The starting design is a nanobody modelled against an FHA domain containing protein from Chthoniobacter, and it sits mostly across the target's beta strands. The target sequence may cover just one domain of the protein.

Target: MKILTIGRKGTDIVLEDAEKQISRLHAELTITDNGRYYLVDCGSSNGTAIKRNGAWKPVKQEYVSGDDEVRFGGYFSIQVSDLLRKAQEPVTRYS

Starting nanobody: DVQLVESGGGLVQPGGSLRLSCAASESLSSLRLVAWYRQGPGEQRELVAVIPSNGIKLYADSVKGRFTISRDNAKNMVYLLMSNLRPEDTAVYYCNRHISGPWGQGTQVTVSS

Predicted complex (target, then binder):
């Protein structure tokens, strides 16, 4: 079981924050040993949302799947599977 | 900043039980998630159990069925009830809301005959 931190700086997954909408520590994603994902907003300034039935629903904490689309702040959205892929990429390998 | 203080560790025999406590400096109802970690000698810190504010309980496979995490928001406490303890459970145990820290001093659990 593993927790990944998500934010604009100093987290396991670092997101580009061109719109100044992402908190330094924005969210946490728990990967359970049976392959489920639990997303928790860490009290972010601009919130976290999950796309449900074509609409963005604000969330504090919720189970998500790899196919779900999540949004951090007002502008940065990503599919959970792509978010997990970013966690596995070396940040400095290609610079 | 929220402070979390661990207590309740000690020396127990294999098969024994302990309850660890995590005292929060602020209301737990404002905390989304609290987790227990452990670090054995020369090992990396590993996640053991997680309890979000909605009361869902998540466990590492290594402790599932033996450990129970709980929270008491009225007392600002999170607990880890450990039963059927094994020598490999020997570690310093930490509670935290964020893996990035800061980390408390932890509480030592030693399982030895």
């Amino acid at each position: 079981m593993k927790i990944l931190t998500i934010g604009r700086k100093g987290t396991d997954i670092v997101l580009e924050d061109a719109e100044k909408q992402i908190s330094r520590l924005h969210a946490e994603l728990t990967i359970t040993d049976n392959g489920r994902y639990y997303l928790v907003d860490c009290g972010s300034s601009n919130g976290t949302a999950i796309k449900r039935n074509g609409a963005w629903k604000p969330v504090k904490q919720e189970y998500v799947s790899g196919d779900d689309e999540v949004r951090f702040g007002g502008y940065f959205s990503i599919q959970v599977s792509d978010l997990l892929r970013k966690a596995q990429e070396p940040v400095t390998r290609y610079s | 900043d929220v402070q979390l203080v661990e207590s309740g560790g000690g020396l127990v025999q294999p098969g024994g039980s302990l309850r660890l406590s995590c005292a929060a400096s602020e209301s737990l109802s404002s905390l989304r998630l609290v987790a227990w970690y452990r670090q054995g000698p020369g090992e990396q810190r590993e996640l053991v159990a997680v309890i979000p504010s909605n009361g869902i309980k998540l466990y590492a496979d290594s402790v599932k069925g033996r450990f129970t995490i709980s929270r008491d928001n009225a007392k600002n406490m999170v607990y880890l009830l450990m039963s059927n303890l094994r020598p490999e459970d020997t570690a310093v145990y930490y509670c935290n809301r964020h893996i990035s820290g800061p980390w408390g001093q932890g509480t030592q659990v030693t399982v030895s005959s």

Residues are numbered sequentially along each chain, without an antibody numbering scheme. All structures and effects on binding here are computed, and none has been measured.

CDR2 supplies much of the contact. Its Pro52, Ile56 and Leu58 gather around target Tyr38, Val50 rests on target Met1, and Ser53 and Asn54 hydrogen-bond to target Gln61 and Tyr38, respectively. From the framework, Leu47 covers the target's N-terminus and Asp61 meets target Asp33. Arg32 in CDR1 lies against target Val40, near the like charge of Lys60, while His98 in CDR3 touches target Leu25. Changes are always to the nanobody, and each new design is compared with the best so far, the working design.

The first design combines L33F in CDR1, Y59P in CDR2 and I99L in CDR3, and it ranks worse. All three original side chains only graze the target, yet the variant cannot be placed with confidence. Proline restricts the backbone and phenylalanine adds bulk, but this design cannot separate their effects.

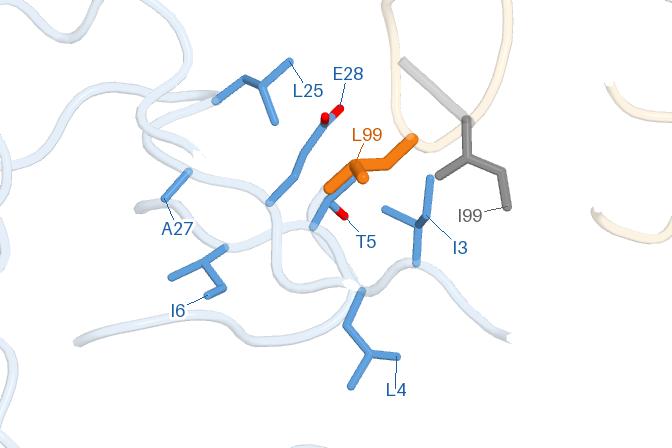
I99L near target Ile3, Thr5, Leu25 and Glu28, overlaid on the earlier pose, with the old side chain gray, the new one orange and target residues blue. Here and below, any dashes link polar atoms that lie close in one sampled model; a bond that most other predictions lack is treated as absent in the text.

L33F on its own also ranks lower. Leu33 sits lightly among target Ile3, Glu28, Thr30 and Val40, and with phenylalanine there the model finds no reliable pose. A rigid ring may not fit a space that accommodates leucine. The starting sequence remains the working design.

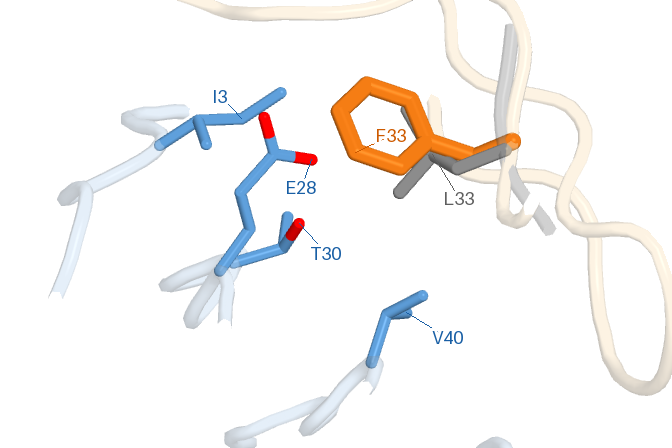
L33F overlaid on the earlier pose, beside target Ile3, Glu28, Thr30 and Val40.

Pairing P52A in CDR2 with S100N in CDR3 comes out ahead in the prediction. Alanine keeps proline's contact with target Tyr38. Ser100 had no stable partner, whereas the longer asparagine reaches target Thr5 with a hydrogen bond. The nanobody's Arg32 also gains a salt bridge to target Asp41. Either change could be responsible, and both enter the working design.

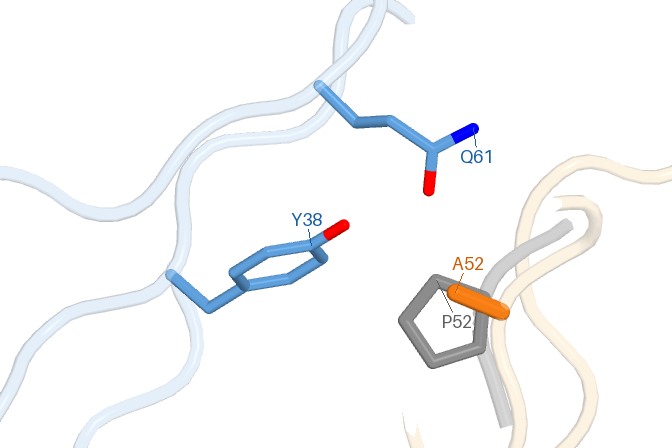
P52A beside target Tyr38 and Gln61.

Next come I56H, H98N and I99S, which together rank better. His56 lies against target Tyr38 and Tyr63 as isoleucine did, and adds a hydrogen bond to Tyr63. In CDR3, Asn98 loosens the old contact with target Leu25, while Ser99 replaces a glancing hydrophobic touch with hydrogen bonds to target Asp12 and the backbone of Ile3.

Nearby, the nanobody's Asn54 gains hydrogen bonding to target Gln61, and Arg32 now touches target Cys42 and is clear of Lys60. Better pairing of polar groups is a plausible reason for the gain, and all three changes carry forward.

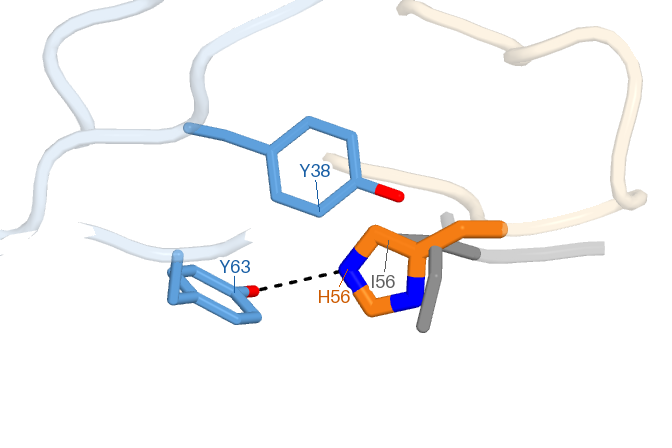
I56H beside target Tyr38 and Tyr63.

The single change L58I outperforms the working design in silico and is kept. Both side chains contact target Met1, Thr30, Thr32 and Tyr38, so a new partner cannot explain it. Isoleucine branches closer to the backbone, which may suit the local strand or fill this patch more snugly.

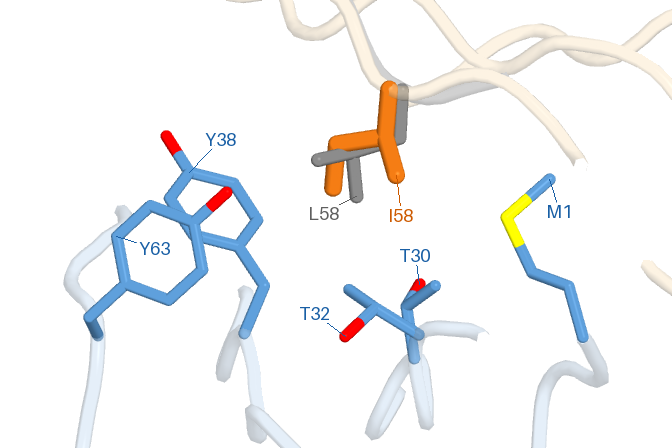
L58I among target Met1, Thr30, Thr32, Tyr38 and Tyr63.

With N54S, Y59H and R97Y, the design ranks far lower, and its placement becomes uncertain. Asn54 had hydrogen-bonded to target Tyr38 and nestled against Gln61, a span that serine may be too short to cover. Tyr59 and Arg97 only brushed target Met1 and Glu28, respectively, though either could matter to the nanobody's own structure.

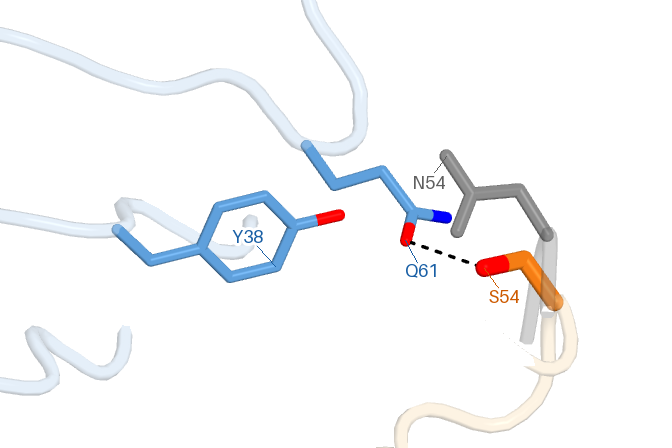
N54S beside target Tyr38 and Gln61.

R32K, K57Q and G101S, one change in each CDR, are favored by the calculation. Lys32 keeps arginine's contacts with target Val40 and Cys42 but gives up the salt bridge and backbone hydrogen bond to Asp41. Positions 57 and 101 have no lasting target contact before or after. The nanobody's Leu33 does settle against target Ile3, but the contacts offer no clear explanation.

All three changes join the working design. In its model, Val50 rests on target Ile3, Asn98 hydrogen-bonds to target Glu28, and Asn100 bonds to target Thr5 and Asp12, while Ser99 now only skims Ile3.

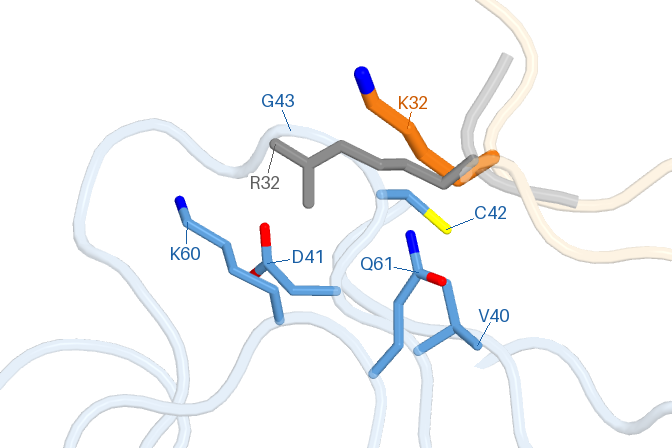
R32K near target Val40, Asp41, Cys42 and Lys60.

A design with L31I, I58L and S99P falls far behind in the prediction. Position 31 stays out of contact, and Pro99 presses more closely on target Ile3. The restored Leu58 keeps target Thr30 and Tyr38 but loses Met1 and Thr32. In CDR1, Lys32 lets go of target Val40, and Leu33 of Ile3 and Glu28. This agrees with the earlier preference for Ile58, although proline could also be distorting CDR3.

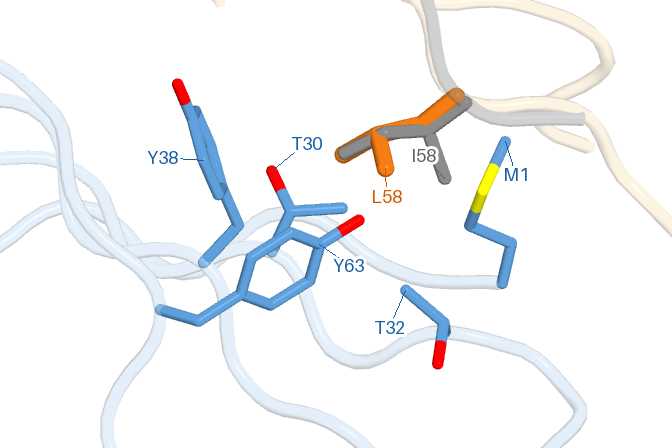
I58L among target Met1, Thr30, Thr32, Tyr38 and Tyr63.

A35I with Y59I ranks far worse, leaving no dependable model of the complex. Ala35 and Tyr59 had only marginal contact with target Ile3 and Met1, respectively. A slight contact does not guarantee spare room, and isoleucine at 35 may crowd its surroundings.

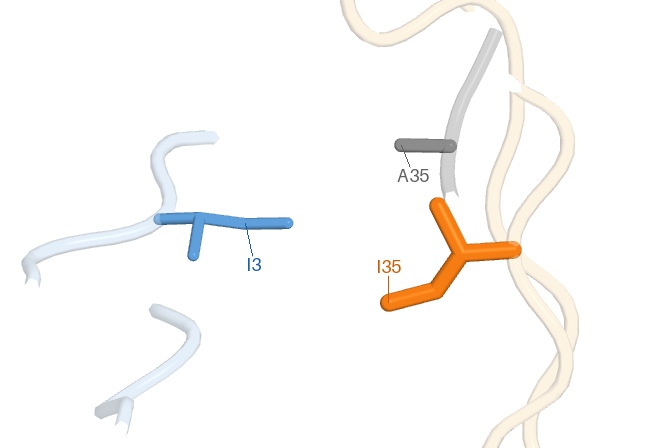
A35I beside target Ile3.

The calculation strongly disfavors V50D with R97V and settles on no convincing pose. Val50 had rested on target Ile3, a hydrophobic neighbor that cannot compensate for burying aspartate's charge. The other change removes a positive charge from the vicinity of target Glu28. Both could be costly.

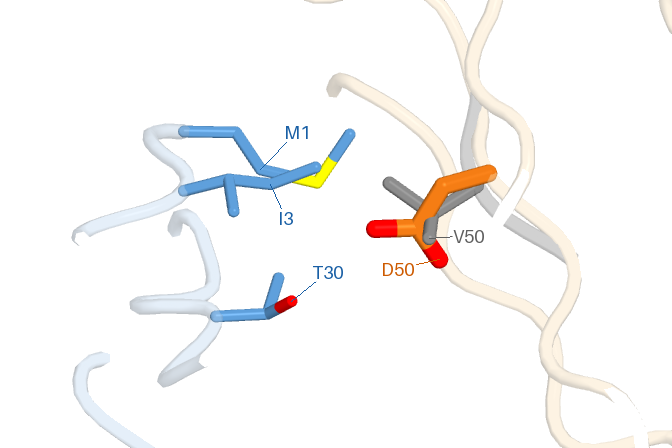
V50D overlaid on the earlier pose, near target Met1, Ile3 and Thr30.

S53G, Y59H and N98Y together underperform by a wide margin in silico. Glycine loses Ser53's hydrogen bond to target Gln61, and His59 stays as peripheral as tyrosine was. Tyr98 lies against target Thr5 and Glu28 but lacks asparagine's bond to Glu28. The nanobody's bonds from Asn54 to target Tyr38 and from Asn100 to Thr5 also disappear, as does Lys32's contact with Val40. The added ring apparently cannot make up for these losses.

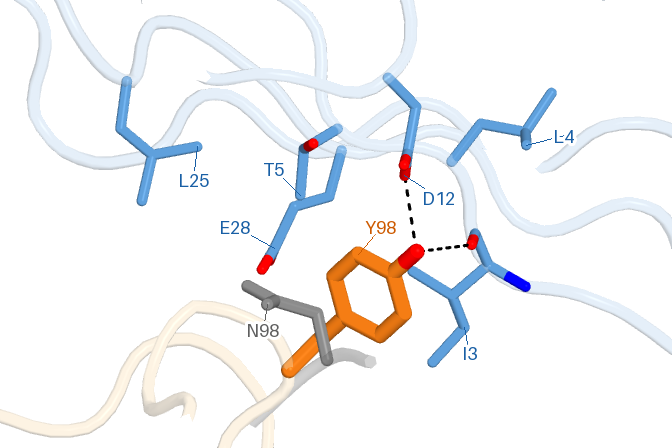
N98Y near target Thr5, Asp12, Leu25 and Glu28.

Combining A35Y with N100S ranks much lower, with no trustworthy placement. Tyrosine puts a large ring where alanine just reached target Ile3. The return to serine removes the amide that bonded to target Thr5 and Asp12. Since the starting design had a pose with Ser100, crowding at 35 is a reasonable suspect.

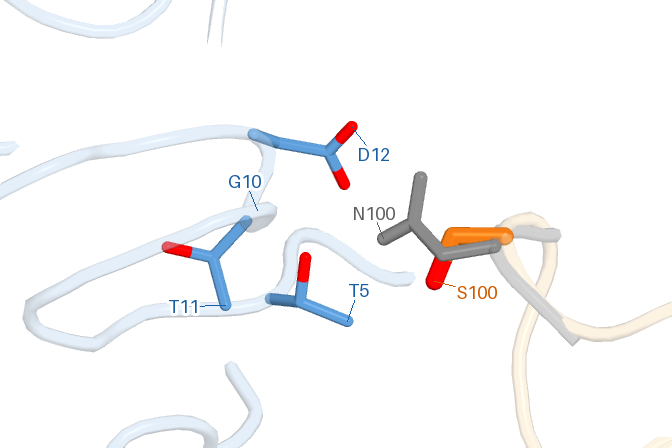
N100S overlaid on the earlier pose, near target Thr5 and Asp12.

The design carrying A35N, S53Y and Y59A comes out far behind, and the model is unsure where it sits. Ser53's small hydroxyl side chain had bonded to target Gln61, a geometry tyrosine is unlikely to reproduce. Ala35 also grows and turns polar beside target Ile3, while position 59 loses its ring. Every design that enlarges Ala35 has fared badly, though always alongside other changes.

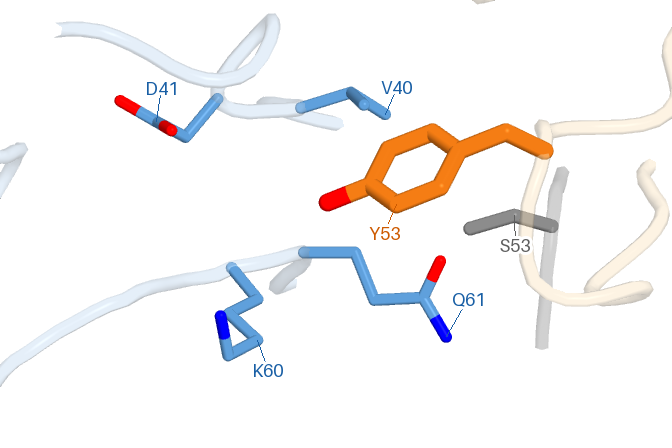
S53Y near target Val40, Asp41, Lys60 and Gln61.

A52E, S53R and N98G rank far worse as a group, again without a credible pose. Long, charged side chains replace small ones next to target Tyr38 and Gln61, and arginine may also be repelled by target Lys60. In CDR3, glycine removes the side chain that touched target Thr5 and bonded to Glu28. Separate parts of the interface are thus disturbed at once.

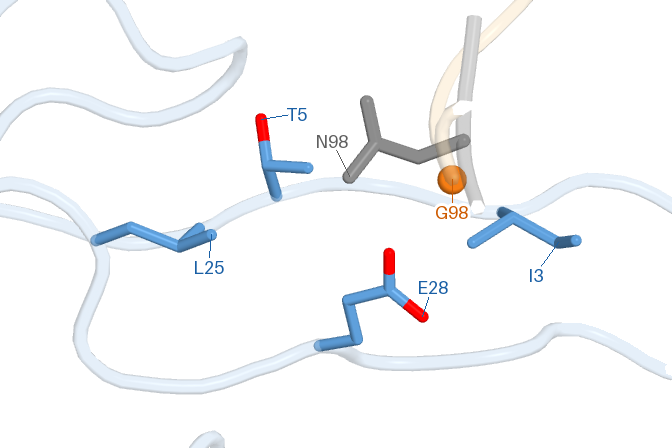
N98G near target Ile3, Thr5, Leu25 and Glu28.

V50T with Y59V ranks about the same, so the working design stays. Threonine is close to valine in shape and keeps the contact with target Ile3, while Val59 grazes target Met1 as tyrosine did. The nanobody's Lys32 shifts from target Val40 to Asp41, and Asn54 loses hydrogen bonds to target Tyr38 and Gln61. Those contacts seem individually negotiable, and the ring at 59 is not essential here.

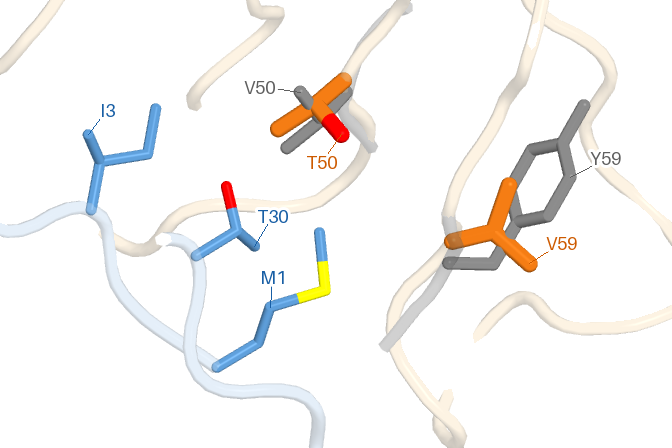
V50T and Y59V, with target Met1, Ile3 and Thr30.

Introducing two tryptophans, A52W and I58W, is heavily disfavored and yields no reliable complex. Ala52 sat lightly beside target Tyr38 and Gln61, and Ile58 already fitted against Met1, Thr30, Thr32 and Tyr38. Such large rings on either side of Tyr38 probably exceed the available space.

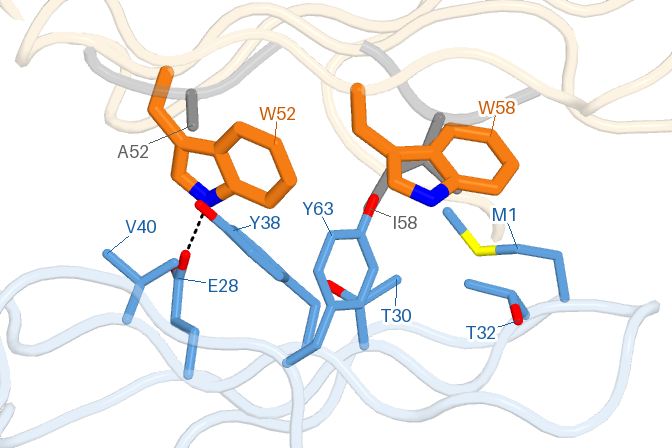
I58W and A52W near target Met1, Thr30, Thr32, Tyr38 and Tyr63.

S53T, N98S and S99N keep all three positions polar, and the design ranks lower. Thr53 loses the hydrogen bond to target Gln61, and the shorter Ser98 loses the one to Glu28. Asn99 gains a bond to target Asp12, but the nanobody's Lys32, Leu33 and Asn54 each give up a contact. Reach and geometry appear to matter as well as polarity.

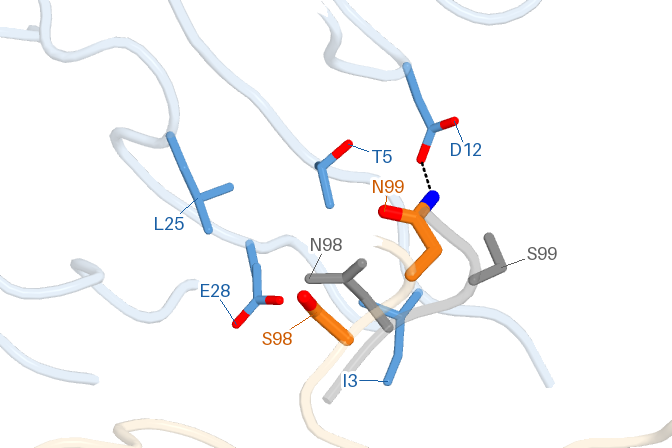
N98S and S99N near target Thr5, Asp12, Leu25 and Glu28.

H56Y plus N98V underperforms badly in silico, and no pose emerges with confidence. His56 had fitted against target Tyr38 and Tyr63, bonding to the latter, and tyrosine may be too long for that arrangement. Valine at 98 cannot replace asparagine's side-chain hydrogen bond to target Glu28. Either change might account for the drop.

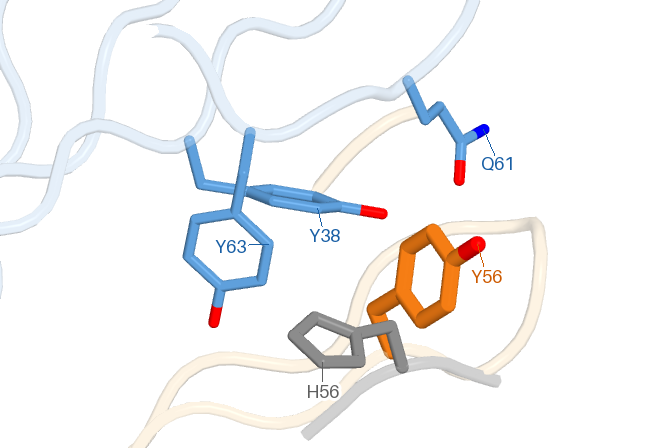
H56Y overlaid on the earlier pose, beside target Tyr38, Gln61 and Tyr63.

S99D alone ranks far worse and leaves the placement unresolved. Ser99 only skimmed target Ile3, so there is little direct contact to lose. The likelier problem is a new negative charge near target Asp12 and Glu28, where the neutral Asn99 could form a bond to Asp12.

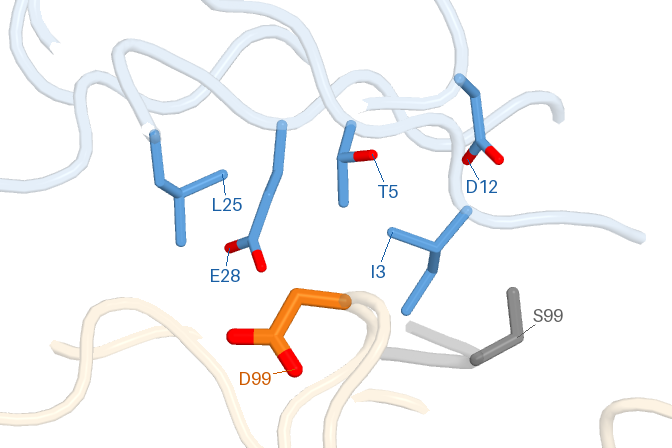
S99D overlaid on the earlier pose, near target Ile3, Asp12 and Glu28.

The best design overall is the one reached with R32K, K57Q and G101S, which also carries P52A, I56H, L58I, H98N, I99S and S100N. It ranks far better than the start, and its interface is predicted with confidence.

Best nanobody: DVQLVESGGGLVQPGGSLRLSCAASESLSSLKLVAWYRQGPGEQRELVAVIASNGHQIYADSVKGRFTISRDNAKNMVYLLMSNLRPEDTAVYYCNRNSNSPWGQGTQVTVSS

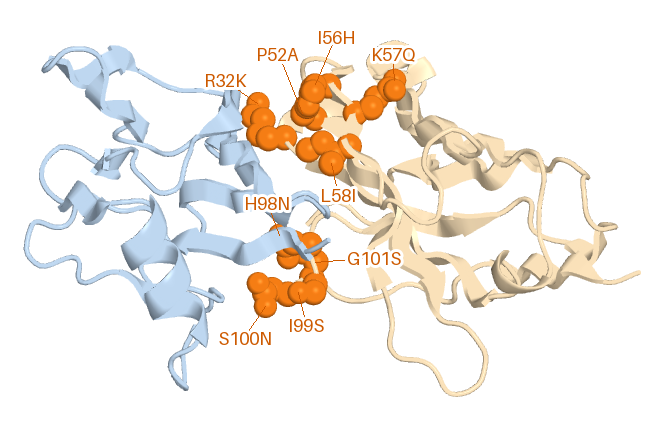
The whole final complex, with the target pale blue, the nanobody pale orange and side chains that differ from the start as orange spheres.

For this target, the predictions favor compact, mostly hydrophobic side chains over the patch formed by Met1, Ile3, Thr30, Tyr38 and Val40. The nanobody covers it with Leu33, Leu47, Val50 and Ile58, with Lys32 alongside at target Val40 and Cys42. The clearest preferences, each from a single change, are isoleucine over leucine at 58 and leucine over phenylalanine at 33.

Around that patch, the predictions favor neutral hydrogen-bonding groups of the right length. Ser53, Asn54 and His56 serve target Gln61, Tyr38 and Tyr63, while Asn98 and Asn100 serve target Thr5, Asp12 and Glu28, with a neutral serine between them.

The predictions argue most directly against a negative charge at nanobody position 99. With less certainty, since the changes came in groups, they also disfavor charge at 50, anything larger than alanine at 35, bulky side chains at 52, 53 and 58, and replacing the asparagine at 98.